# Shaping a minibinder against the bacterial regulatory protein TetR

This site on TetR poses an awkward chemical problem. Its largely helical surface mixes small hydroxyl-bearing side chains with nonpolar and aromatic ones, and charged residues lie nearby. Covering nonpolar surface is generally favorable, but any polar group buried along with it loses water and needs a new partner.

Target sequence: MRLKDENKRSAIYRAAMEVITEDGLAAASMSKIASRAGVSASTIYVYFENKEDMLNKLYLMMKEESGAVVFKGIGERHSVKEALGIFMKNLFHFMIKNPVHFSFHEQFFRSPGISAKAREEGNQCYAPLFELYERAKSEKAVKDYPIPLMAAFVFAPIMDLVHAHRNRELKVDDRLLGRVIEMTWAAIRS

Starting binder, 83 residues: MTEAEARAEIRRLDERLVALMEKRFAGESTPADEAEMPEVFFRLAVLYRDLGDDESVEIRIELMQSFLPPEDYRAALARLRAA

This is the structural model for those sequences.
């Protein structure tokens, strides 16, 4: 792929993510993605071999883009509690600012169509979070539970707050977000 | 051929090319389908070149390399160069 085509690649990936969140993976068409992106339908096959390949590449893009942002402002001077709180705040704000990424996560994060390889690569984008969990356990700051259980208490409350805020079911300001973060800490701390 | 007619033919051939690709992915390609694919690539590339759309020609060459056996790719590329 030539360098001047990076804008085209980005447009195709965004169009693909928009279309599959709008229509679902099964109903999405390569022709609709191509039309949204302003390219011919066969051009899509330069970027995606099929719908499953597309799902996995979009999953990785979501993890790469969110992972580039959600760890900002976290340093070695922060306690486990402080670092986790900063992460949870960054995650909330990222998903509010990026509704297509949020919709993709809500629909596809648990999809069996996402391969083990793509999940491993996505976990590498979130390596600082896994390091934080390991630090928290070694310091005995948190209960000695499996990392997936700990991740559930970190991610699920934030995703539910994003959903409720977007649907005007709950106005989520910094104070309420802080209370939810404290509730997560109370649940997981030693 | 007018530009509008060329672009209409491009759309028709592009739809046909996608149909052939999807048949192959489903394991449903016939020998006739496989023989048709190089011709569809060639006609698309010529139409794009006649419109001066070099980027689209290069995309078709890239797709030819991905979808055609090496011998058929080399033959299609030589045919395009000679046209």
């Amino acid at each position: 792929m030539r360098l001047k085509d990076e804008n085209k690649r980005s447009a195709i990936y965004r169009a693909a993510m928009e279309v599959i969140t709008e229509d679902g993976l099964a109903a999405a068409s390569m022709s609709k993605i191509a039309s949204r992106a302003g390219v011919s339908a066969s051009t899509i096959y330069v970027y995606f071999e099929n719908k499953e390949d597309m799902l996995n590449k979009l999953y990785l893009m979501m993890k790469e883009e969110s992972g580039a942002v959600v760890f900002k402002g976290i340093g070695e001077r922060h306690s486990v509690k402080e670092a986790l709180g900063i992460f949870m705040k960054n995650l909330f704000h990222f998903m509010i600012k990026n509704p297509v990424h949020f919709s993709f996560h809500e629909q596809f994060f648990r999809s069996p169509g996402i391969s083990a390889k793509a999940r491993e690569e996505g976990n590498q984008c979130y390596a600082p979070l896994f390091e934080l969990y390991e630090r928290a356990k070694s310091e005995k700051a948190v209960k000695d539970y499996p990392i997936p259980l700990m991740a559930a208490f970190v991610f699920a409350p934030i995703m539910d707050l994003v959903h409720a805020h977007r649907n005007r079911e709950l106005k989520v300001d910094d104070r309420l977000l802080g209370r939810v973060i404290e509730m997560t800490w109370a649940a997981i701390r030693s | 051929m007018t530009e509008a007619e060329a672009r209409a033919e491009i759309r028709r051939l592009d739809e046909r090319l996608v149909a052939l690709m999807e048949k192959r992915f489903a394991g449903e390609s016939t020998p006739a389908d496989e023989a048709e694919m190089p011709e569809v690539f060639f006609r698309l590339a010529v139409l794009y070149r006649d419109l001066g759309d070099d980027e689209s020609v290069e995309i078709r060459i890239e797709l030819m390399q991905s979808f055609l056996p090496p011998e058929d790719y080399r033959a299609a590329l030589a045919r395009l160069r000679a046209a």

All structures and binding effects here are computed, and only experiments could confirm them. Each variant is built from, and compared with, the working design, meaning the best one so far.

## 1. I59V/L63Q

On binder helix 3, I59 rests against target T43, and L63 against target S42, Y45 and V46. With both swapped, predicted binding is sharply reduced. No reliable pose emerges. Shortening one hydrophobic side chain and making the other polar probably weakens the packing, though their effects cannot be separated.

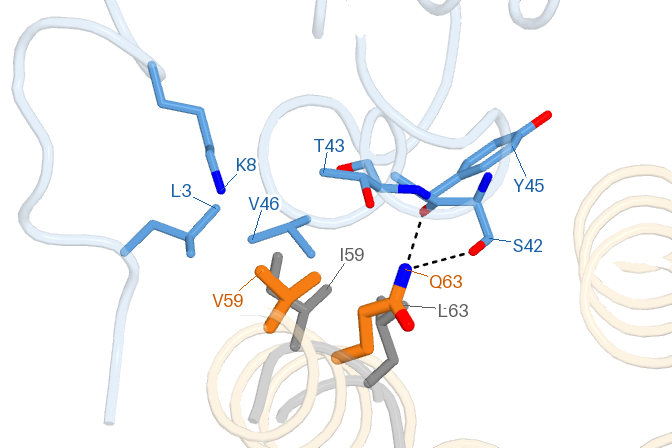
L63Q and I59V near target S42, T43, Y45 and V46, with old side chains gray, new ones orange and target residues blue. Only one of the repeated predictions is pictured each time, with dashes for its possible hydrogen bonds; the description keeps to bonds found in a majority of the models.

## 2. D14E/E62D

Binder D14, on helix 1, hydrogen-bonds to the backbone of target A41 and S42 and to the S42 hydroxyl. Binder E62, on helix 3, only grazes target V46. The variant comes out far behind in the prediction and cannot be placed with confidence. Both swaps preserve charge, which points to geometry: glutamate may be too long for the bonds that aspartate makes.

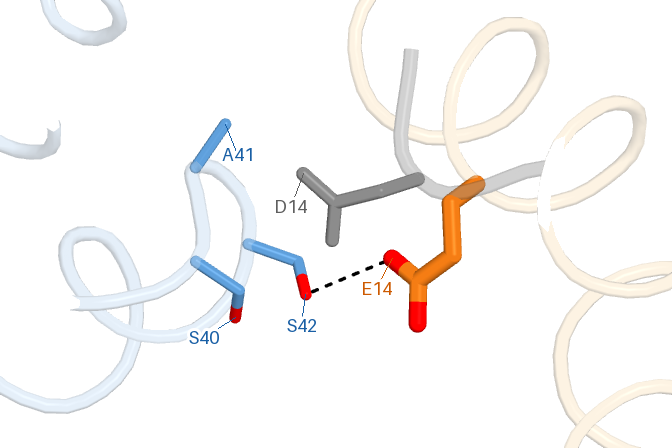
D14E beside target S40, A41 and S42.

## 3. E22D/E55A

Binder E22, on helix 1, hydrogen-bonds to target Y45. Binder E55, on helix 3, forms a salt bridge with target K8 while lying near the target's like-charged D5. These swaps are expected to hurt. D22 keeps the hydrogen bond, but A55 has no stable contact, so the lost salt bridge is the likelier cost, even with the repulsion relieved.

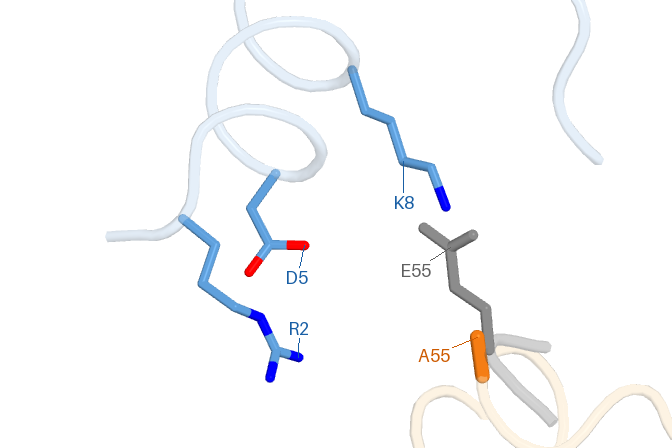
E55A with target R2, D5 and K8.

## 4. F25N/D72L

F25 on binder helix 1 brushes target E49, while D72 on helix 4 has no lasting target contact. This variant is predicted to bind more tightly and becomes the working design. N25 hydrogen-bonds to the backbone of target E49, and L72 stays out of the interface. An amide plausibly suits this loop better than a phenyl ring, although an indirect contribution from D72L remains possible.

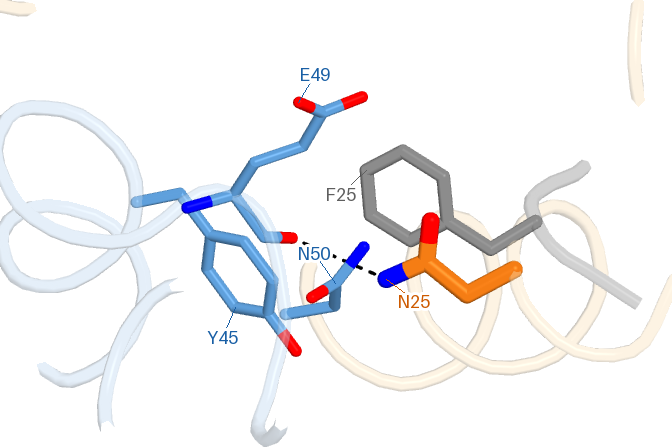
F25N near target Y45, E49 and N50.

## 5. E22Y/L63F

In the working design, binder E22 only skims target Y45, and L63 nestles against target S42, Y45 and V46. Making both aromatic is expected to reduce affinity greatly. There is no trustworthy pose to inspect, but the rings may crowd the surface around target Y45.

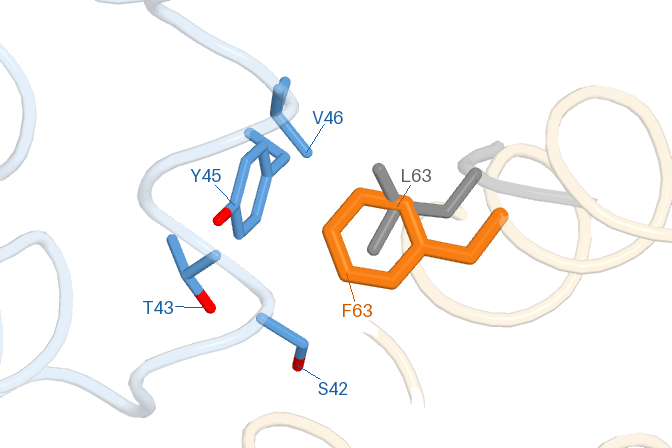
L63F with target S42, T43, Y45 and V46.

## 6. R60A/L63M

From binder helix 3, R60 hydrogen-bonds to target S40, S42 and T43, while L63 covers target S42, Y45 and V46. Predicted binding falls steeply. A60 makes no stable contact, and M63 retains target S42 and V46 but loses Y45. A new salt bridge from binder E58 to target R2 does not compensate. Depriving the hydroxyl cluster of its arginine is probably costly, and poorer packing may add to that.

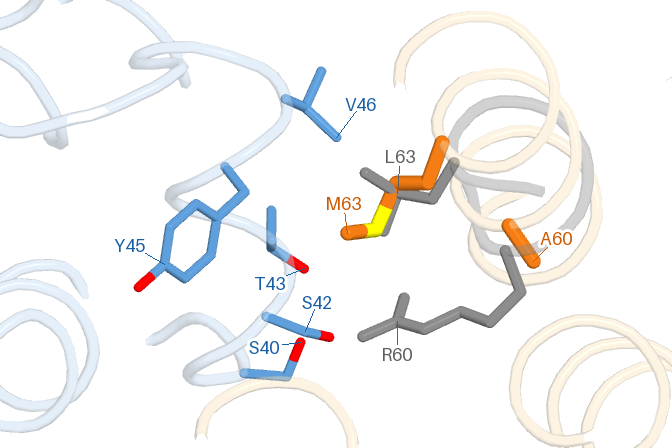
L63M and R60A beside target S40, S42, T43, Y45 and V46.

## 7. M21L/S66M

Binder M21, on helix 1, leans on target Y45, whereas S66, on helix 3, has no consistent partner on the target. The pair is expected to enhance affinity, and both swaps are carried forward. L21 still meets target Y45, and M66 now reaches target V46. The added nonpolar contact is an appealing explanation, though the less flexible leucine could also help.

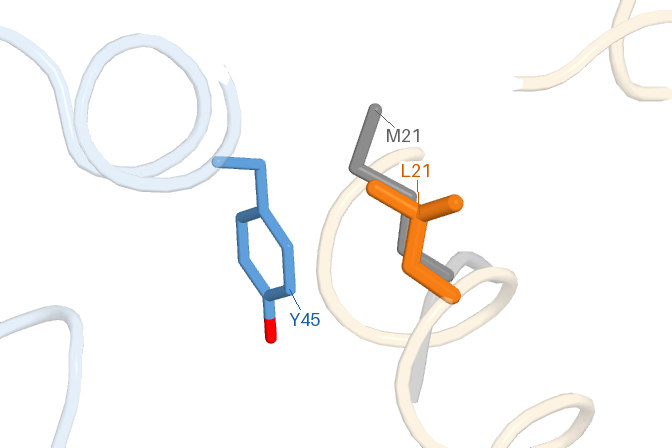
M21L next to target Y45.

## 8. L63W/M66Y

Binder L63 and M66 both touch target V46, with L63 also meeting target S42 and Y45. The variant is predicted to bind far more weakly. No dependable pose is found, and these large rings may be hard to fit together around a small valine.

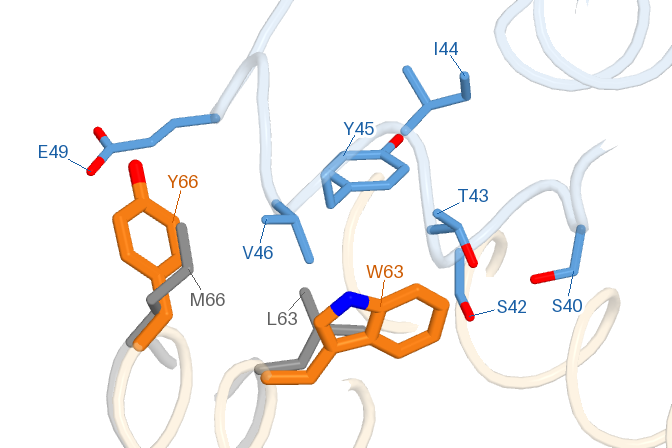
L63W and M66Y, laid onto the earlier design's pose, near target S42, Y45 and V46.

## 9. Y48K/M66G

Y48 on binder helix 2 lightly touches target S40, and binder M66 lies against target V46. These swaps are expected to hurt badly. Neither new residue holds a target contact, and binder R60 loses its hydrogen bonds to target S40 and S42. Glycine may loosen helix 3, or lysine may disturb the like-charged R60.

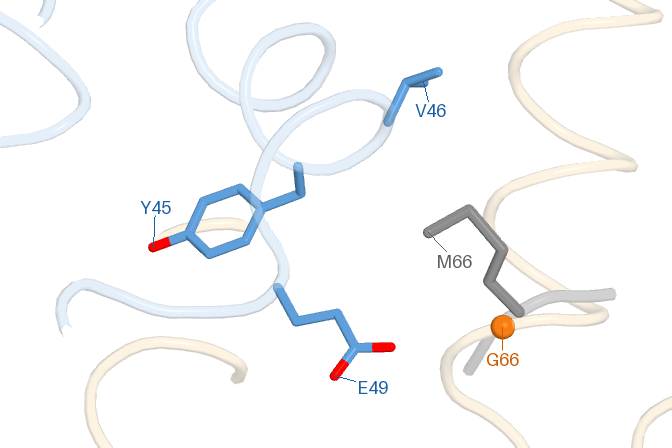
M66G with target Y45, V46 and E49.

## 10. D14Q/E22V

Binder D14 hydrogen-bonds to target A41 and S42, while E22 has only marginal contact with target Y45. Predicted binding is greatly reduced, and the pose is uncertain. Glutamine is longer than aspartate and neutral, so it may match those backbone groups poorly, though E22V could share the blame.

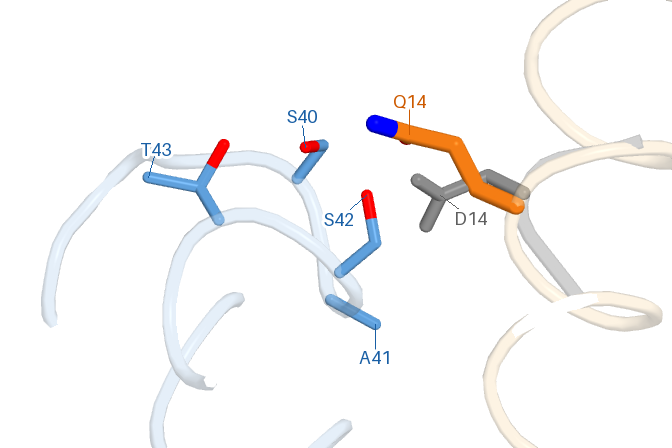
D14Q, laid onto the earlier design's pose, beside target S40, A41, S42 and T43.

## 11. E62S/L63F

Binder E62 just reaches target V46, and its neighbor L63 fits against target S42, Y45 and V46. This combination lands far behind in the prediction, without a reliable pose. It shares L63F with variant 5, which casts suspicion on the phenylalanine without isolating it.

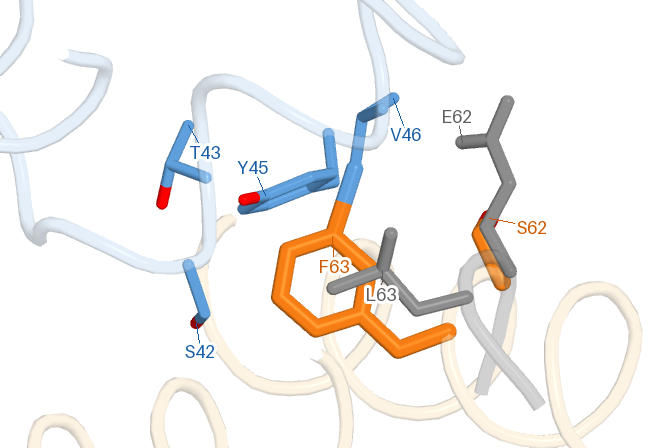
L63F and E62S near target S42, T43, Y45 and V46.

## 12. L63F/M66I

Binder L63 contacts target S42, Y45 and V46, and M66 adds to the cover on that valine. The variant is predicted to bind more weakly, though the loss is smaller than with the earlier L63F pairs.

The binder shifts: F63 meets target L3, S42, T43 and V46, while I66 keeps V46. Binder E22 engages target Y45 and binder E58 touches target R2, but binder E55 leaves target K8 and D5, and binder I59 leaves target T43. Phenylalanine can apparently be accommodated in this setting, at the price of other contacts.

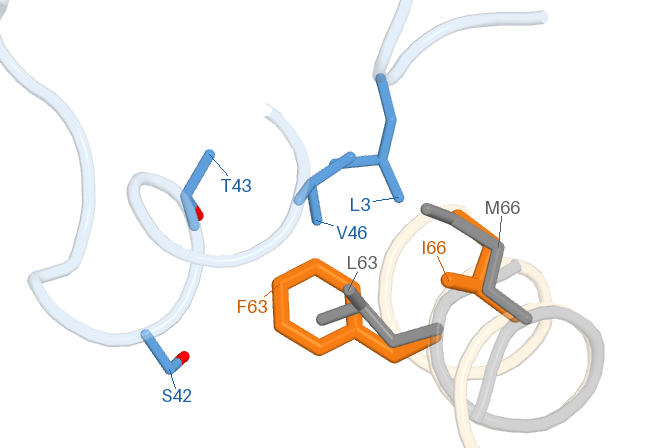
L63F and M66I with target L3, S42, T43 and V46, the old binder laid onto the new pose.

## 13. Y48T/L63A

Binder Y48 grazes target S40, and L63 fills the space beside target S42, Y45 and V46. Shrinking both is expected to reduce affinity severely. No convincing pose results. Alanine probably leaves a gap, which alongside the aromatic variants suggests that position 63 needs a particular shape as well as hydrophobicity.

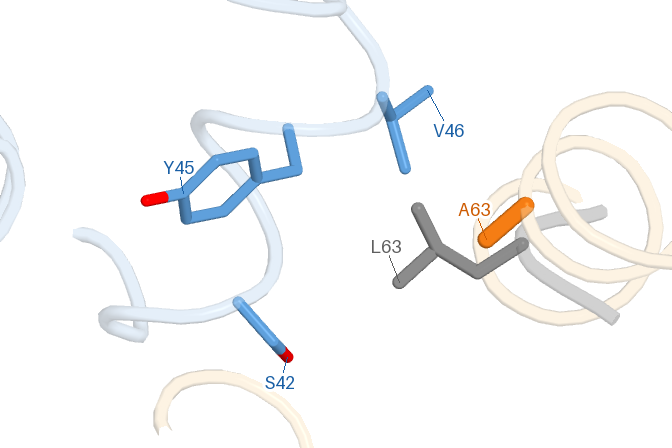
L63A beside target S42, Y45 and V46.

## 14. D14G/V18Y

Binder D14 bonds to target A41 and S42, and V18, a turn along helix 1, sits against both and against target Y45. Predicted binding is much weaker, with no clear placement of the binder. Glycine removes the carboxylate, and tyrosine may be too bulky for the valine's space. Either could explain the loss.

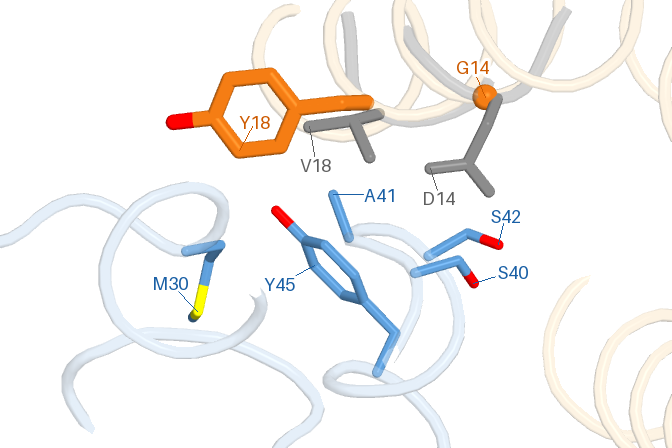
V18Y and D14G, laid onto the earlier design's pose, near target M30, A41, S42 and Y45.

## 15. V18T/E55N

Binder V18 contacts target A41, S42 and Y45. In the current working design, binder E55 forms salt bridges with target K4 and K8, close to target D5. The variant comes out far behind in the prediction and lacks a credible pose. Threonine may bury an unpaired hydroxyl, while asparagine gives up the charge that attracts the lysines.

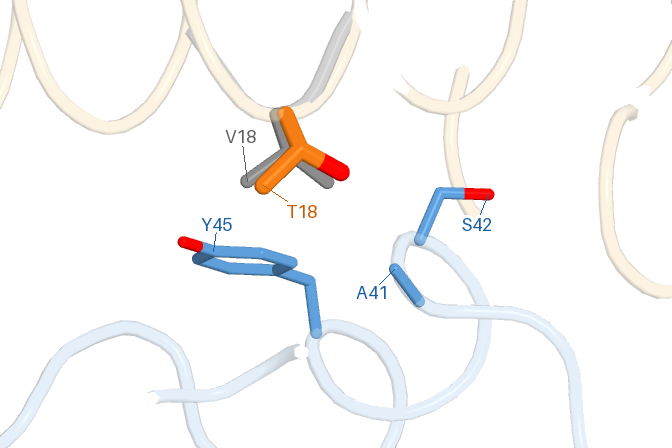
V18T with target A41, S42 and Y45.

## 16. P38A/F41I

P38 and F41 lie on binder helix 2, and neither has a persistent target contact. Predicted binding is improved, so both swaps join the working design. The new residues also stay off the target, yet binder E22 now rests against and hydrogen-bonds to target Y45, and binder E62 settles onto target V46. Direct contacts at the swapped sites do not explain the gain. Replacing a helical proline or repacking the binder may position the other helices better.

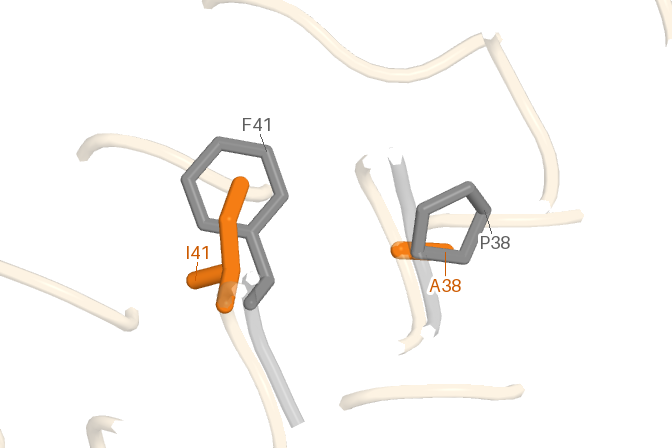
P38A and F41I, with no target residue close enough to be drawn.

## 17. D14I/R24N

On binder helix 1, D14 hydrogen-bonds to target A41 and S42, while R24 has no regular target contact. The swaps are expected to hurt greatly. I14 merely brushes target S40, A41 and S42, and N24 remains unengaged. Isoleucine's side chain cannot hydrogen-bond, which is the likeliest cause.

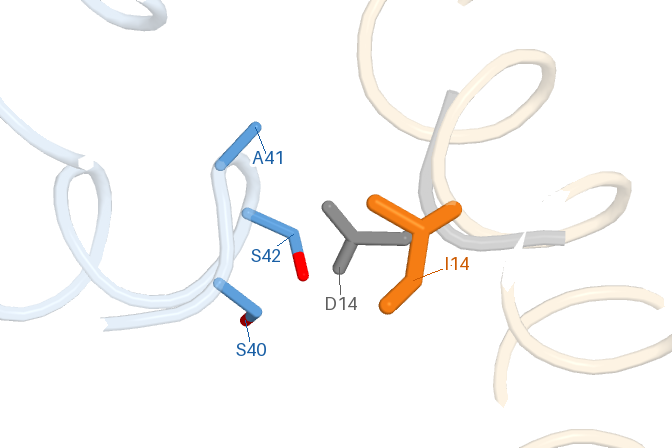
D14I near target S40, A41 and S42.

## The resulting design

Variant 16 is the best overall. It carries M21L/F25N/P38A/F41I/S66M/D72L and is predicted to bind far more tightly than the starting binder, with a confidently modelled interface.

Final sequence: MTEAEARAEIRRLDERLVALLEKRNAGESTPADEAEMAEVIFRLAVLYRDLGDDESVEIRIELMQMFLPPELYRAALARLRAA

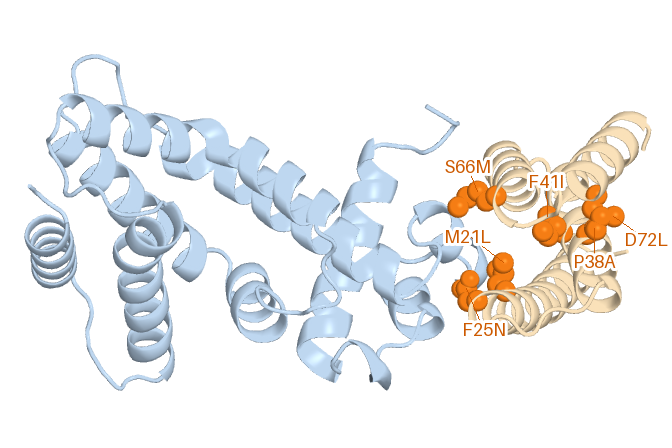
The whole final complex, with the target pale blue, the binder pale orange and side chains that differ from the start as orange spheres.

## What this target wants from a binder

The predictions favor a precise polar center: binder D14 bonded to target A41 and S42, and binder R60 bonded to target S40, S42 and T43. Further out, they favor an amide at binder position 25 for the backbone of target E49, and a negative charge at 55 for target K8.

Around that center, the favored packing comes from medium-sized nonpolar side chains. Binder L17, V18 and L21 line target A41, S42 and Y45, binder I59 covers target T43, and binder L63 spans target S42, Y45 and V46. Binder M66 and E62 add contact with target V46, as do binder F67 and E22 with target Y45. Behind the interface, A38 with I41 is preferred to the original pair.

The predictions argue against changing the length or charge of binder D14, removing R60, neutralizing E55, or putting large rings, polar groups or tiny residues at binder positions 18, 63 and 66. Every variant that replaces D14 or L63 falls behind. Because the swaps come in pairs, those recurring patterns are firmer guides than any single comparison.